The target is a DUF6916 domain-containing protein from Azospirillaceae, or possibly one domain of it, and its binding site spans several strands and neighbouring loops.

Target sequence: MLDIVTRDMFFPHLDKKWVLEDGGGGYLELTLVKADPMHRTKIALVQRMPFLLIFRGPSDKIANEGTYNLSHPIVGTIEGVNVVPTMDLMDPDYPGARYYQVIFC

Starting antibody Fv: VH: DVQLQESGPSLVKPSQTLSLTCSVTGDSVSRNFWSWIRKFPGNRLEYMGYVFSPEITFYNPSLKSRISITRDTSKNQYYLDLNSVTTEDTATYYCANSALNYWGQGTLVTVSA VL: DIVLTQSPATLSVTPGNSVSLSCRASQSIEKLLHWYQQKSHESPRLLIKAVSTRMSGIPSRFSGSGSGTDFTLSINSVETEDFGMYFCQQYKSDNYTFGGGTKLEIK

Computed backbone of the complex, before any changes:
């Protein structure tokens, strides 16, 4: 499942609503703010160009590092996604926002 | 595999509220986005909206706050309420999952005096 | 709203021949377009996602192409089971819209 996920599934949906869901009814609304290719050539033998996603989340609700389901209204649900909290991007329009990264290799 | 089944009245009078239920099996309503779509006489399809949770919804602007889409995770169902219907709301109504790859069979609702 | 215009409205074809169905968007939707088939008395069926990715179980005689504003669904060697309605649908905006459909019928 995760090996067929590509950057092109996400890039058109920058600034769109995504939902992170924990499998037990807990969820967190996120905004996709980056979908960047990773240009490291050491992994050129993999089936897919690696890429990085950055999501912005609310200041008052936290997702810890872990494995989650990632949902979009038309892309559907991608299960078993490893999500890691990352550094604040310091956007003045979103003070106190929390950021999360997802890497697909 | 996911299965969806619409249920509700087949006839509604003008000015009333059209209320439909979608029963879902093979997936949890809490884990996905869930949609309503309708098909008018003449084969025109209209996306009506989706629900993930009470806070996370989308409604087609053409329905102008007449629409509400809600869920009940304990029953594994989600619902369409369309207020103040007219004969122009006569259509076949479908429920569908987020990716729009699993659809219910559809239910024809006629709005008539 | 993003308007999708499908042409022709009706396409009559003898089984065994090939056809192309057109979908044109009122503004660029990149590759954010799905194709659906709907046979009589059935629900719509997702055939091809994201312009060109066939769904599981869809025969290889179906293919899609295009980007931006112009999109094509091609059916090589039409079979009798292929007759019905075909719809395109965009998901560039959250207000998803469908084309008016092309009816594929036996000549």
């Amino acid at each position: 499942m995760l090996d067929i996920v590509t950057r092109d599934m996400f890039f058109p949906h920058l600034d769109k609503k995504w939902v992170l869901e924990d499998g037990g009814g807990g969820y967190l609304e996120l905004t996709l703010v980056k979908a960047d290719p990773m240009h490291r050539t050491k992994i050129a033998l993999v089936q897919r160009m690696p890429f990085l996603l950055i999501f912005r989340g609310p200041s008052d609700k936290i997702a810890n590092e872990g494995t989650y389901n990632l949902s979009h209204p038309i892309v559907g649900t991608i299960e078993g996604v490893n999500v890691v909290p990352t550094m604040d991007l310091m956007d003045p329009d979103y003070p106190g926002a929390r950021y999360y990264q997802v890497i697909f290799c | 595999d996911v299965q969806l089944q619409e249920s509700g009245p087949s006839l509604v009078k003008p000015s009333q509220t059209l209320s439909l239920t979608c029963s879902v099996t093979g997936d949890s309503v809490s884990r996905n986005f869930w949609s309503w779509i309708r098909k008018f006489p003449g084969n025109r399809l209209e996306y009506m909206g989706y629900v993930f949770s009470p806070e996370i919804t989308f409604y087609n602007p053409s329905l102008k706050s007449r629409i509400s889409i809600t869920r009940d995770t304990s029953k594994n169902q989600y619902y369409l309420d369309l207020n103040s219907v007219t004969t122009e709301d006569t259509a076949t109504y479908y429920c569908a999952n987020s990716a729009l790859n699993y659809w219910g069979q559809g239910t024809l609702v006629t709005v008539s005096a | 709203d993003i308007v999708l215009t499908q042409s022709p409205a009706t396409l009559s074809v003898t089984p065994g021949n090939s056809v192309s169905l057109s979908c044109r968007a009122s503004q660029s939707i990149e590759k954010l377009l799905h194709w659906y088939q709907q046979k009589s008395h059935e629900s719509p069926r997702l055939l091809i996602k994201a312009v060109s990715t066939r769904m599981s179980g869809i025969p290889s005689r179906f293919s899609g192409s295009g980007s931006g504003t112009d999109f094509t669904l091609s059916i090589n060697s039409v079979e009798t089971e292929d007759f019905g309605m075909y719809f395109c649908q965009q998901y560039k905006s959250d207000n998803y819209t469908f084309g008016g459909g092309t009816k594929l019928e036996i000549k």

The site includes V19, Y27, S71 and T77 in strands, and P12, H13, P73 and I74 in loops. Binder residues are marked HC (heavy chain) or LC (light chain) and numbered sequentially along each chain; unmarked residues are the target's. Each mutant is made from, and compared with, the baseline, the best design so far. All structures and outcomes here come from model predictions, not experiments.

Q: HC S53, in CDR-H2, touches and hydrogen-bonds to Y27. Evaluate HC S53→A: better binder, worse binder, or equivalent?

A: A better binder, by prediction, and the new baseline. Alanine keeps the contact without the hydrogen bond, HC E55 settles against Y27, and HC R31 leaves E21. The serine hydroxyl is probably dispensable because HC E55 also bonds to Y27.

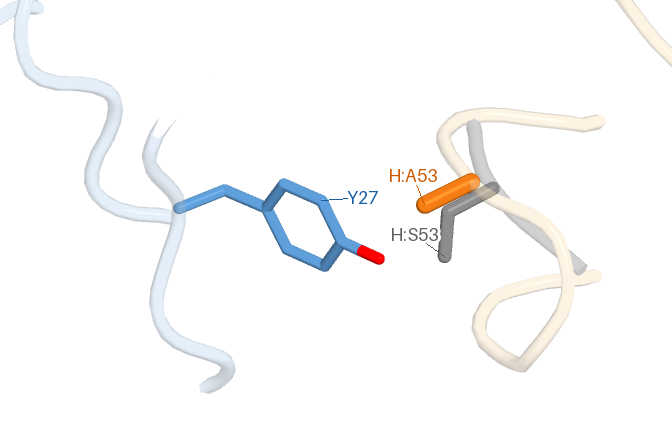
HC S53→A beside Y27, with the old side chain gray, the new one orange and target residues blue. These views use one predicted model apiece and draw its polar contacts as dashes; some don't hold up in repeat predictions, and the text doesn't count them.

Q: The backbone of HC R31, in CDR-H1, hydrogen-bonds to S71 and T77. Characterise the effect of HC R31→K on binding.

A: Neutral: predicted binding is about the same, and the baseline stays. Lysine keeps both bonds, presumably because neither needs the side chain.

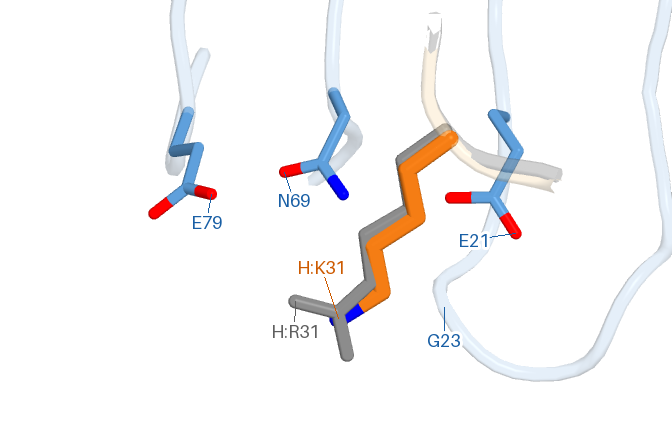
HC R31→K with E21, G23, N69 and E79.

Q: HC I56, in CDR-H2, lies against K17, V19 and Y27; LC Y91, in CDR-L3, against H13 and I74. With HC I56→T/LC Y91→N, would the complex be more or less stable?

A: Far less stable, as modelled, so the baseline stays. Threonine trades its three contacts for a hydrogen-bonded one with E29, and asparagine keeps only I74. HC E55 loses Y27, and HC L100 loses I74. Smaller polar side chains probably cover these surfaces poorly, though neither change is tested alone.

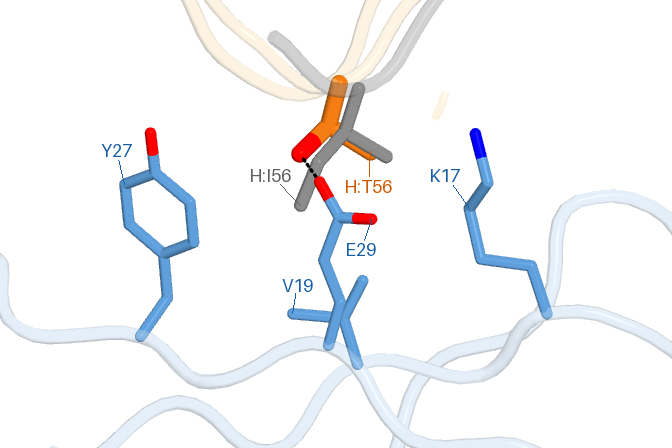
HC I56→T with K17, V19, Y27 and E29.

Q: HC R31 bonds through its backbone to S71 and T77, neighbouring HC N32 hydrogen-bonds to T77, and HC L100, in CDR-H3, touches I74. Is HC R31→K/HC N32→Y/HC L100→I harmful or helpful?

A: Helpful, the prediction suggests, and all three enter the baseline. Lysine keeps the backbone bonds and adds a salt bridge to E79, although HC D27 now brings a like charge near E79. Tyrosine rests on T77 without the hydrogen bond, and isoleucine only grazes I74. The bridge may help, but the credit cannot be assigned.

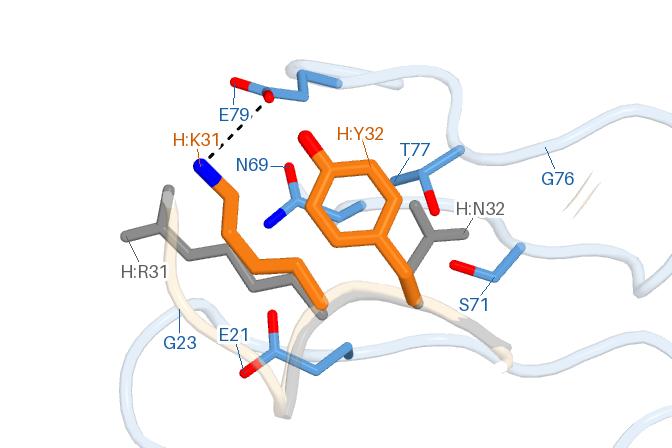
HC R31→K/HC N32→Y with nearby S71, T77 and E79.

Q: In CDR-H2, HC Y50 touches P73, and HC I56 touches K17, V19 and Y27. If HC Y50→K/HC I56→R were made, would binding suffer?

A: Yes, predicted binding suffers greatly, and the baseline stays. The mutant cannot be placed reliably on the target. Two positive charges probably suit these largely nonpolar contacts badly, especially near K17.

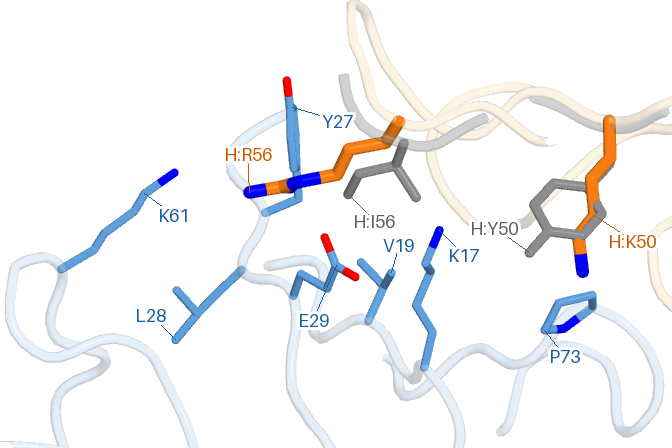
HC Y50→K/HC I56→R laid onto the baseline's pose, with K17, V19, Y27 and P73.

Q: HC Y50 touches P73, and HC A99, in CDR-H3, shares a backbone-to-backbone hydrogen bond with it. Evaluate HC Y50→L/HC A99→P: better, worse, or equivalent?

A: Better, as computed, and both join the baseline. Leucine keeps the P73 contact, while proline gives up the bond and meets V75. HC S98 gains a hydrogen bond to the P73 backbone, LC Y96 reaches P73, and HC I56 reaches E29. Proline may stiffen CDR-H3 in a useful shape, but leucine could also contribute.

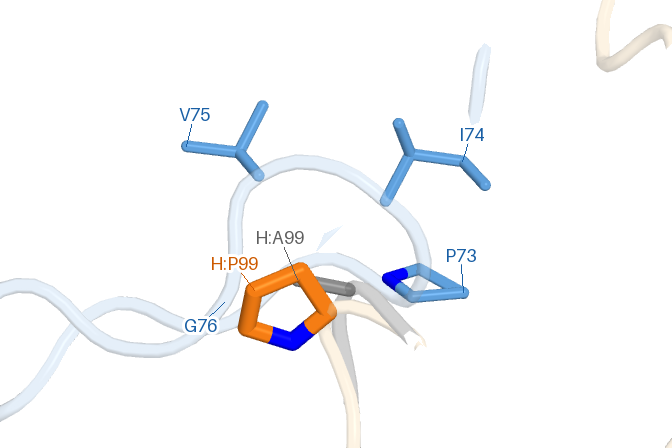
HC A99→P with P73, I74, V75 and G76.

Q: LC L32, in CDR-L1, just brushes P12. Characterise the effect of LC L32→Q.

A: Neutral: predicted binding is essentially unaltered, so leucine stays. Glutamine makes fuller contact with P12, but this peripheral contact seems to matter little.

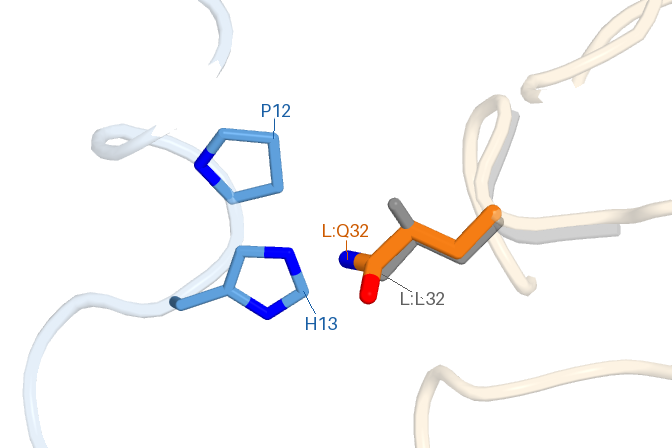
LC L32→Q with P12 and H13.

Q: LC Y96, in CDR-L3, rests against P73 and I74. Would LC Y96→L make the complex more or less stable?

A: Less stable in the model, so tyrosine stays. Leucine loses P73 and scarcely reaches I74. LC Y91 loses H13, and LC K92 and LC D94 both release K16, despite new contacts from HC Y32 to E79 and HC P99 to I74. The larger ring probably helps seat all of CDR-L3.

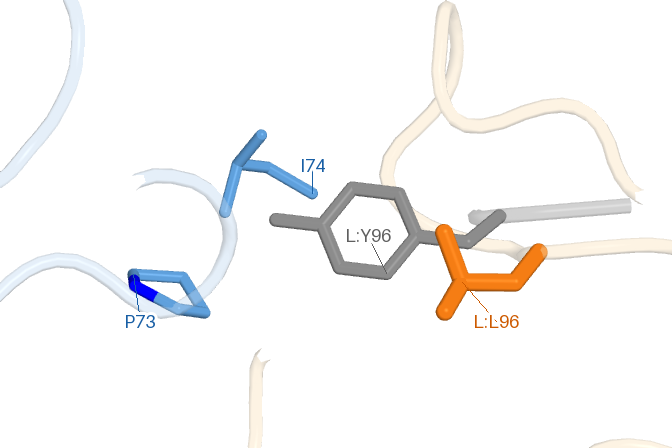
LC Y96→L with P73 and I74.

Q: HC Y32 leans on T77, and HC P99 on V75. Is HC Y32→I/HC P99→S harmful or helpful?

A: Very harmful, by prediction, and neither is kept. Isoleucine still touches T77, serine hydrogen-bonds to the backbones of P73 and I74, and HC D27 no longer crowds E79. These apparent gains do not explain the result; losing proline's rigidity might, though either change could be responsible.

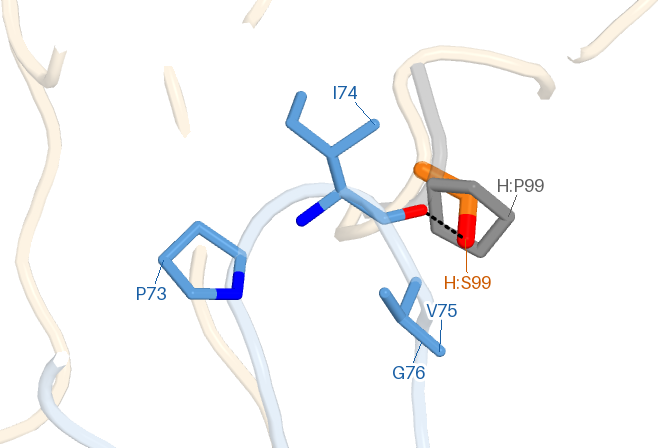
HC P99→S with P73, I74, V75 and G76.

Q: HC F33, in CDR-H1, contacts V19, S71, H72 and P73; HC F52, in CDR-H2, contacts V19, E21 and Y27; LC Y96 contacts P73 and I74. Would binding suffer with HC F33→N/HC F52→W/LC Y96→E?

A: Yes, severely in the prediction, and the baseline stays. No dependable binding arrangement emerges. Two aromatic rings become polar groups and a third grows, which plausibly disrupts the interface's nonpolar core.

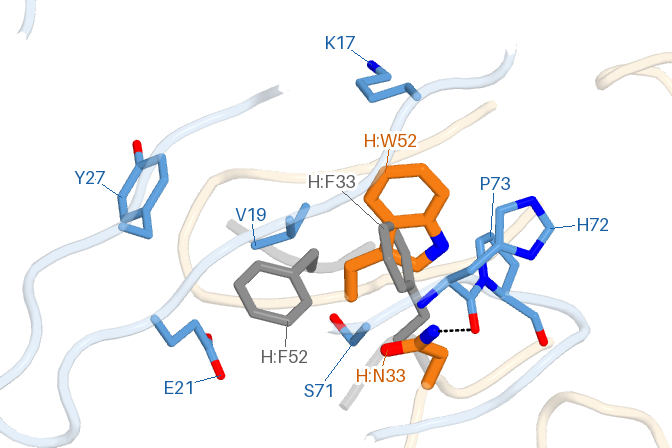
HC F33→N/HC F52→W with V19, Y27, H72 and P73.

Q: HC Y32 lies against T77. Evaluate HC Y32→N, a return to the starting residue: better, worse, or equivalent?

A: A better predicted binder, and the new baseline. Asparagine restores the hydrogen bond to T77, and HC P99 meets I74. E79 loses both its salt bridge with HC K31 and its unfavourable neighbour HC D27. A small polar partner seems to suit T77, so tyrosine was probably a passenger in the earlier triple mutant.

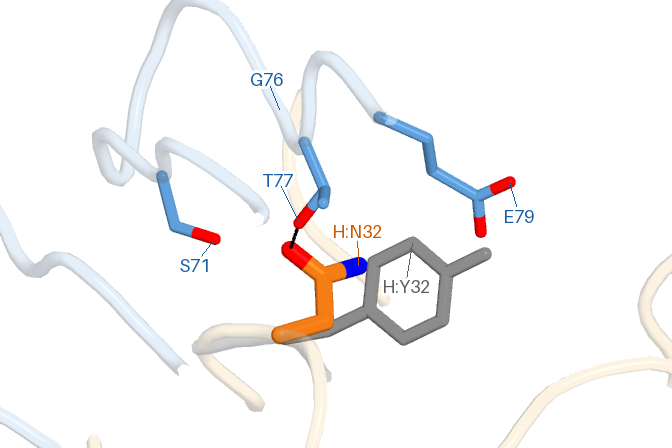
HC Y32→N with S71, G76, T77 and E79.

Q: HC F58, in CDR-H2, makes no consistent target contact. Characterise the effect of HC F58→Y.

A: Strongly unfavourable: predicted binding suffers, so phenylalanine stays. Tyrosine makes no consistent contact either. HC K31 loses both backbone bonds and HC F52 loses S71, while contacts appear with G76, I74 and H13. The effect seems indirect, and the contacts do not reveal why one hydroxyl causes it.

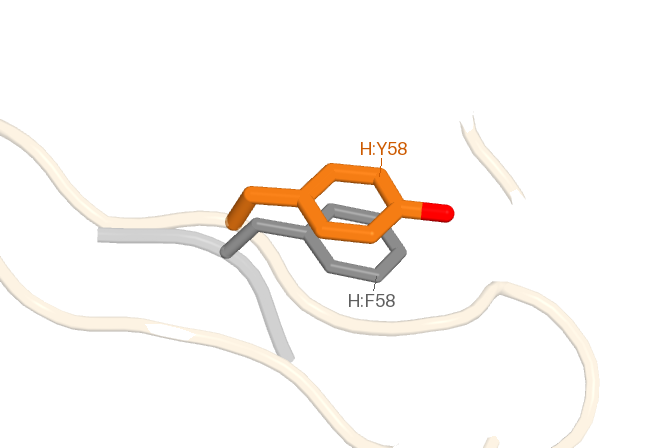
HC F58→Y, with no target residue close enough to draw.

Q: HC S98, in CDR-H3, touches P73 and hydrogen-bonds to its backbone. Would HC S98→R make the complex more or less stable?

A: Far less stable, as computed, with no trustworthy placement on the target; serine stays. Arginine is probably too large for a spot where a short hydroxyl-bearing side chain reaches the backbone.

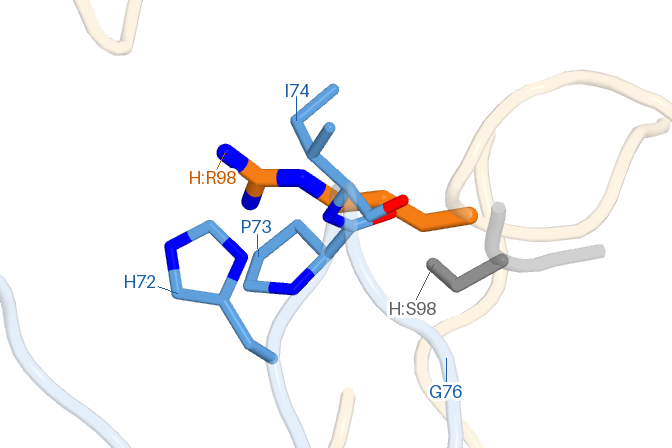
HC S98→R laid onto the baseline's pose, with H72, P73, I74 and G76.

Q: HC F33 contacts V19, S71, H72 and P73, while HC E55, in CDR-H2, touches and hydrogen-bonds to Y27. Is HC F33→A/HC E55→R harmful or helpful?

A: Very harmful, the model suggests, and the baseline stays. It finds no convincing complex. Alanine probably leaves a central gap, and arginine cannot accept a hydrogen bond as glutamate does; their separate costs are unknown.

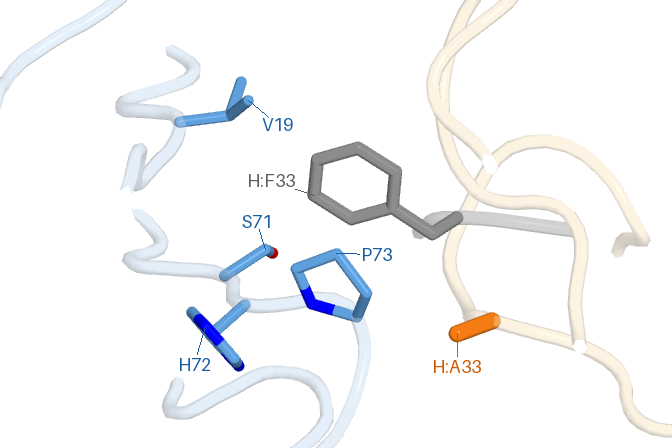
HC F33→A with V19, S71, H72 and P73.

Q: HC P99 sits against I74. If HC P99→E were made, would binding suffer?

A: Yes, predicted binding falls sharply, so proline stays. Glutamate touches V75 and G76 instead, HC F52 loses S71, and LC Y96 loses P73. A flexible, charged residue probably fits this nonpolar stretch poorly.

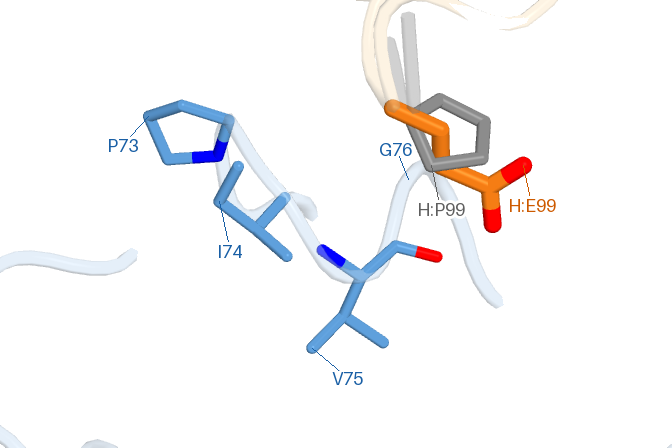
HC P99→E with P73, I74, V75 and G76.

Q: HC P54, in CDR-H2, grazes Y27; HC P99 touches I74; LC D94, in CDR-L3, forms a salt bridge with K16. Evaluate HC P54→V/HC P99→I/LC D94→E: better, worse, or equivalent?

A: Much worse, by prediction, and none is kept. Valine still only grazes Y27, and glutamate loses the bridge. Isoleucine contacts I74 and V75 and bonds backbone-to-backbone with P73, but the HC S98 hydrogen bond goes, as do contacts from HC F52 to S71 and LC Y96 to P73. Removing two prolines may loosen both loops, though the lost bridge could also matter.

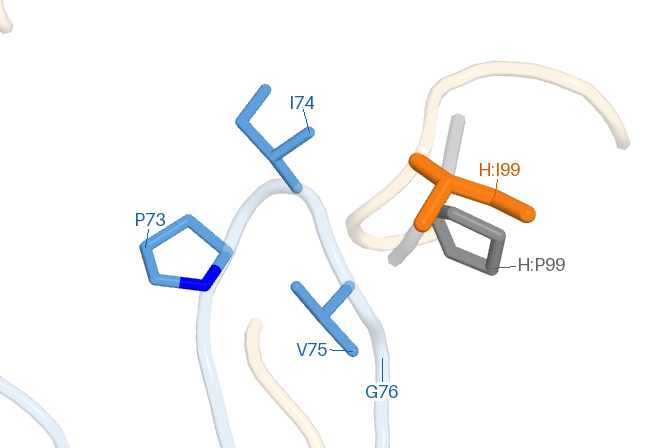
HC P99→I with P73, I74, V75 and G76.

Q: HC P99 rests on I74. Characterise the effect of HC P99→K.

A: Unfavourable: predicted binding suffers, and proline stays. Lysine touches V75 and G76 and bonds backbone-to-backbone with P73, while HC S98 and LC Y96 no longer nestle against P73. Since both charges lose here, proline's shape probably matters more than the sign of the charge.

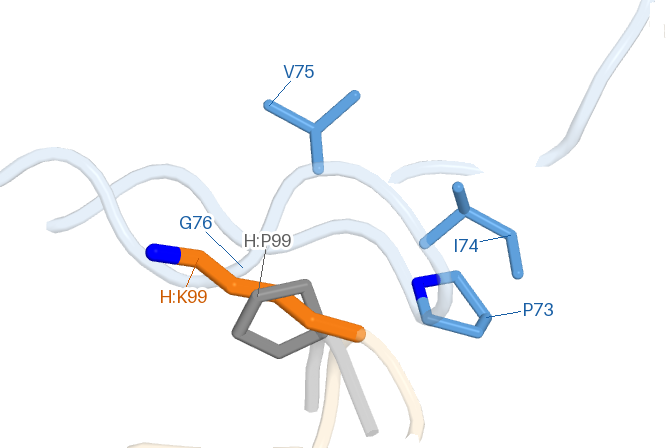
HC P99→K with P73, I74, V75 and G76.

The best design overall carries HC R31→K/HC Y50→L/HC S53→A/HC A99→P/HC L100→I. It is predicted to bind far better than the start, with a confidently modelled interface.

Final design: VH: DVQLQESGPSLVKPSQTLSLTCSVTGDSVSKNFWSWIRKFPGNRLEYMGLVFAPEITFYNPSLKSRISITRDTSKNQYYLDLNSVTTEDTATYYCANSPINYWGQGTLVTVSA VL: DIVLTQSPATLSVTPGNSVSLSCRASQSIEKLLHWYQQKSHESPRLLIKAVSTRMSGIPSRFSGSGSGTDFTLSINSVETEDFGMYFCQQYKSDNYTFGGGTKLEIK

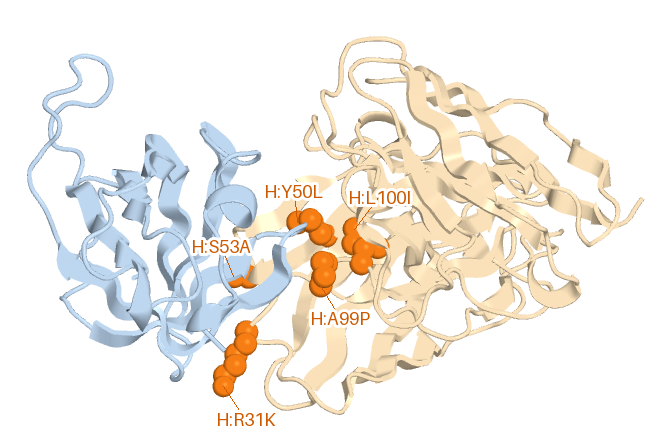
The final complex, with the target pale blue, the binder pale orange and side chains differing from the start as orange spheres.

Against this target, the predictions favour close, largely nonpolar cover of two patches. At P73 and I74, that means small, hydrogen-bonding HC S98, rigid HC P99, leucine at HC 50, and aromatic LC Y91 and LC Y96. Around V19 and Y27, it means HC F52, HC I56 and small HC A53, with HC F33 spanning the patches, although several of these are tested only in combination. Polar contacts complete the fit: HC N32 to T77, the HC K31 backbone to S71 and T77, HC E55 to Y27, and LC D94 to K16.

HC 31 and LC 32 tolerate the alternatives tried. The predictions disfavour long charged side chains at HC 98 or HC 99, shrinking the interface aromatics at HC 33, LC 91 or LC 96, and tyrosine at HC 32 or HC 58. An extra hydrogen bond or salt bridge does not by itself bring better predicted binding.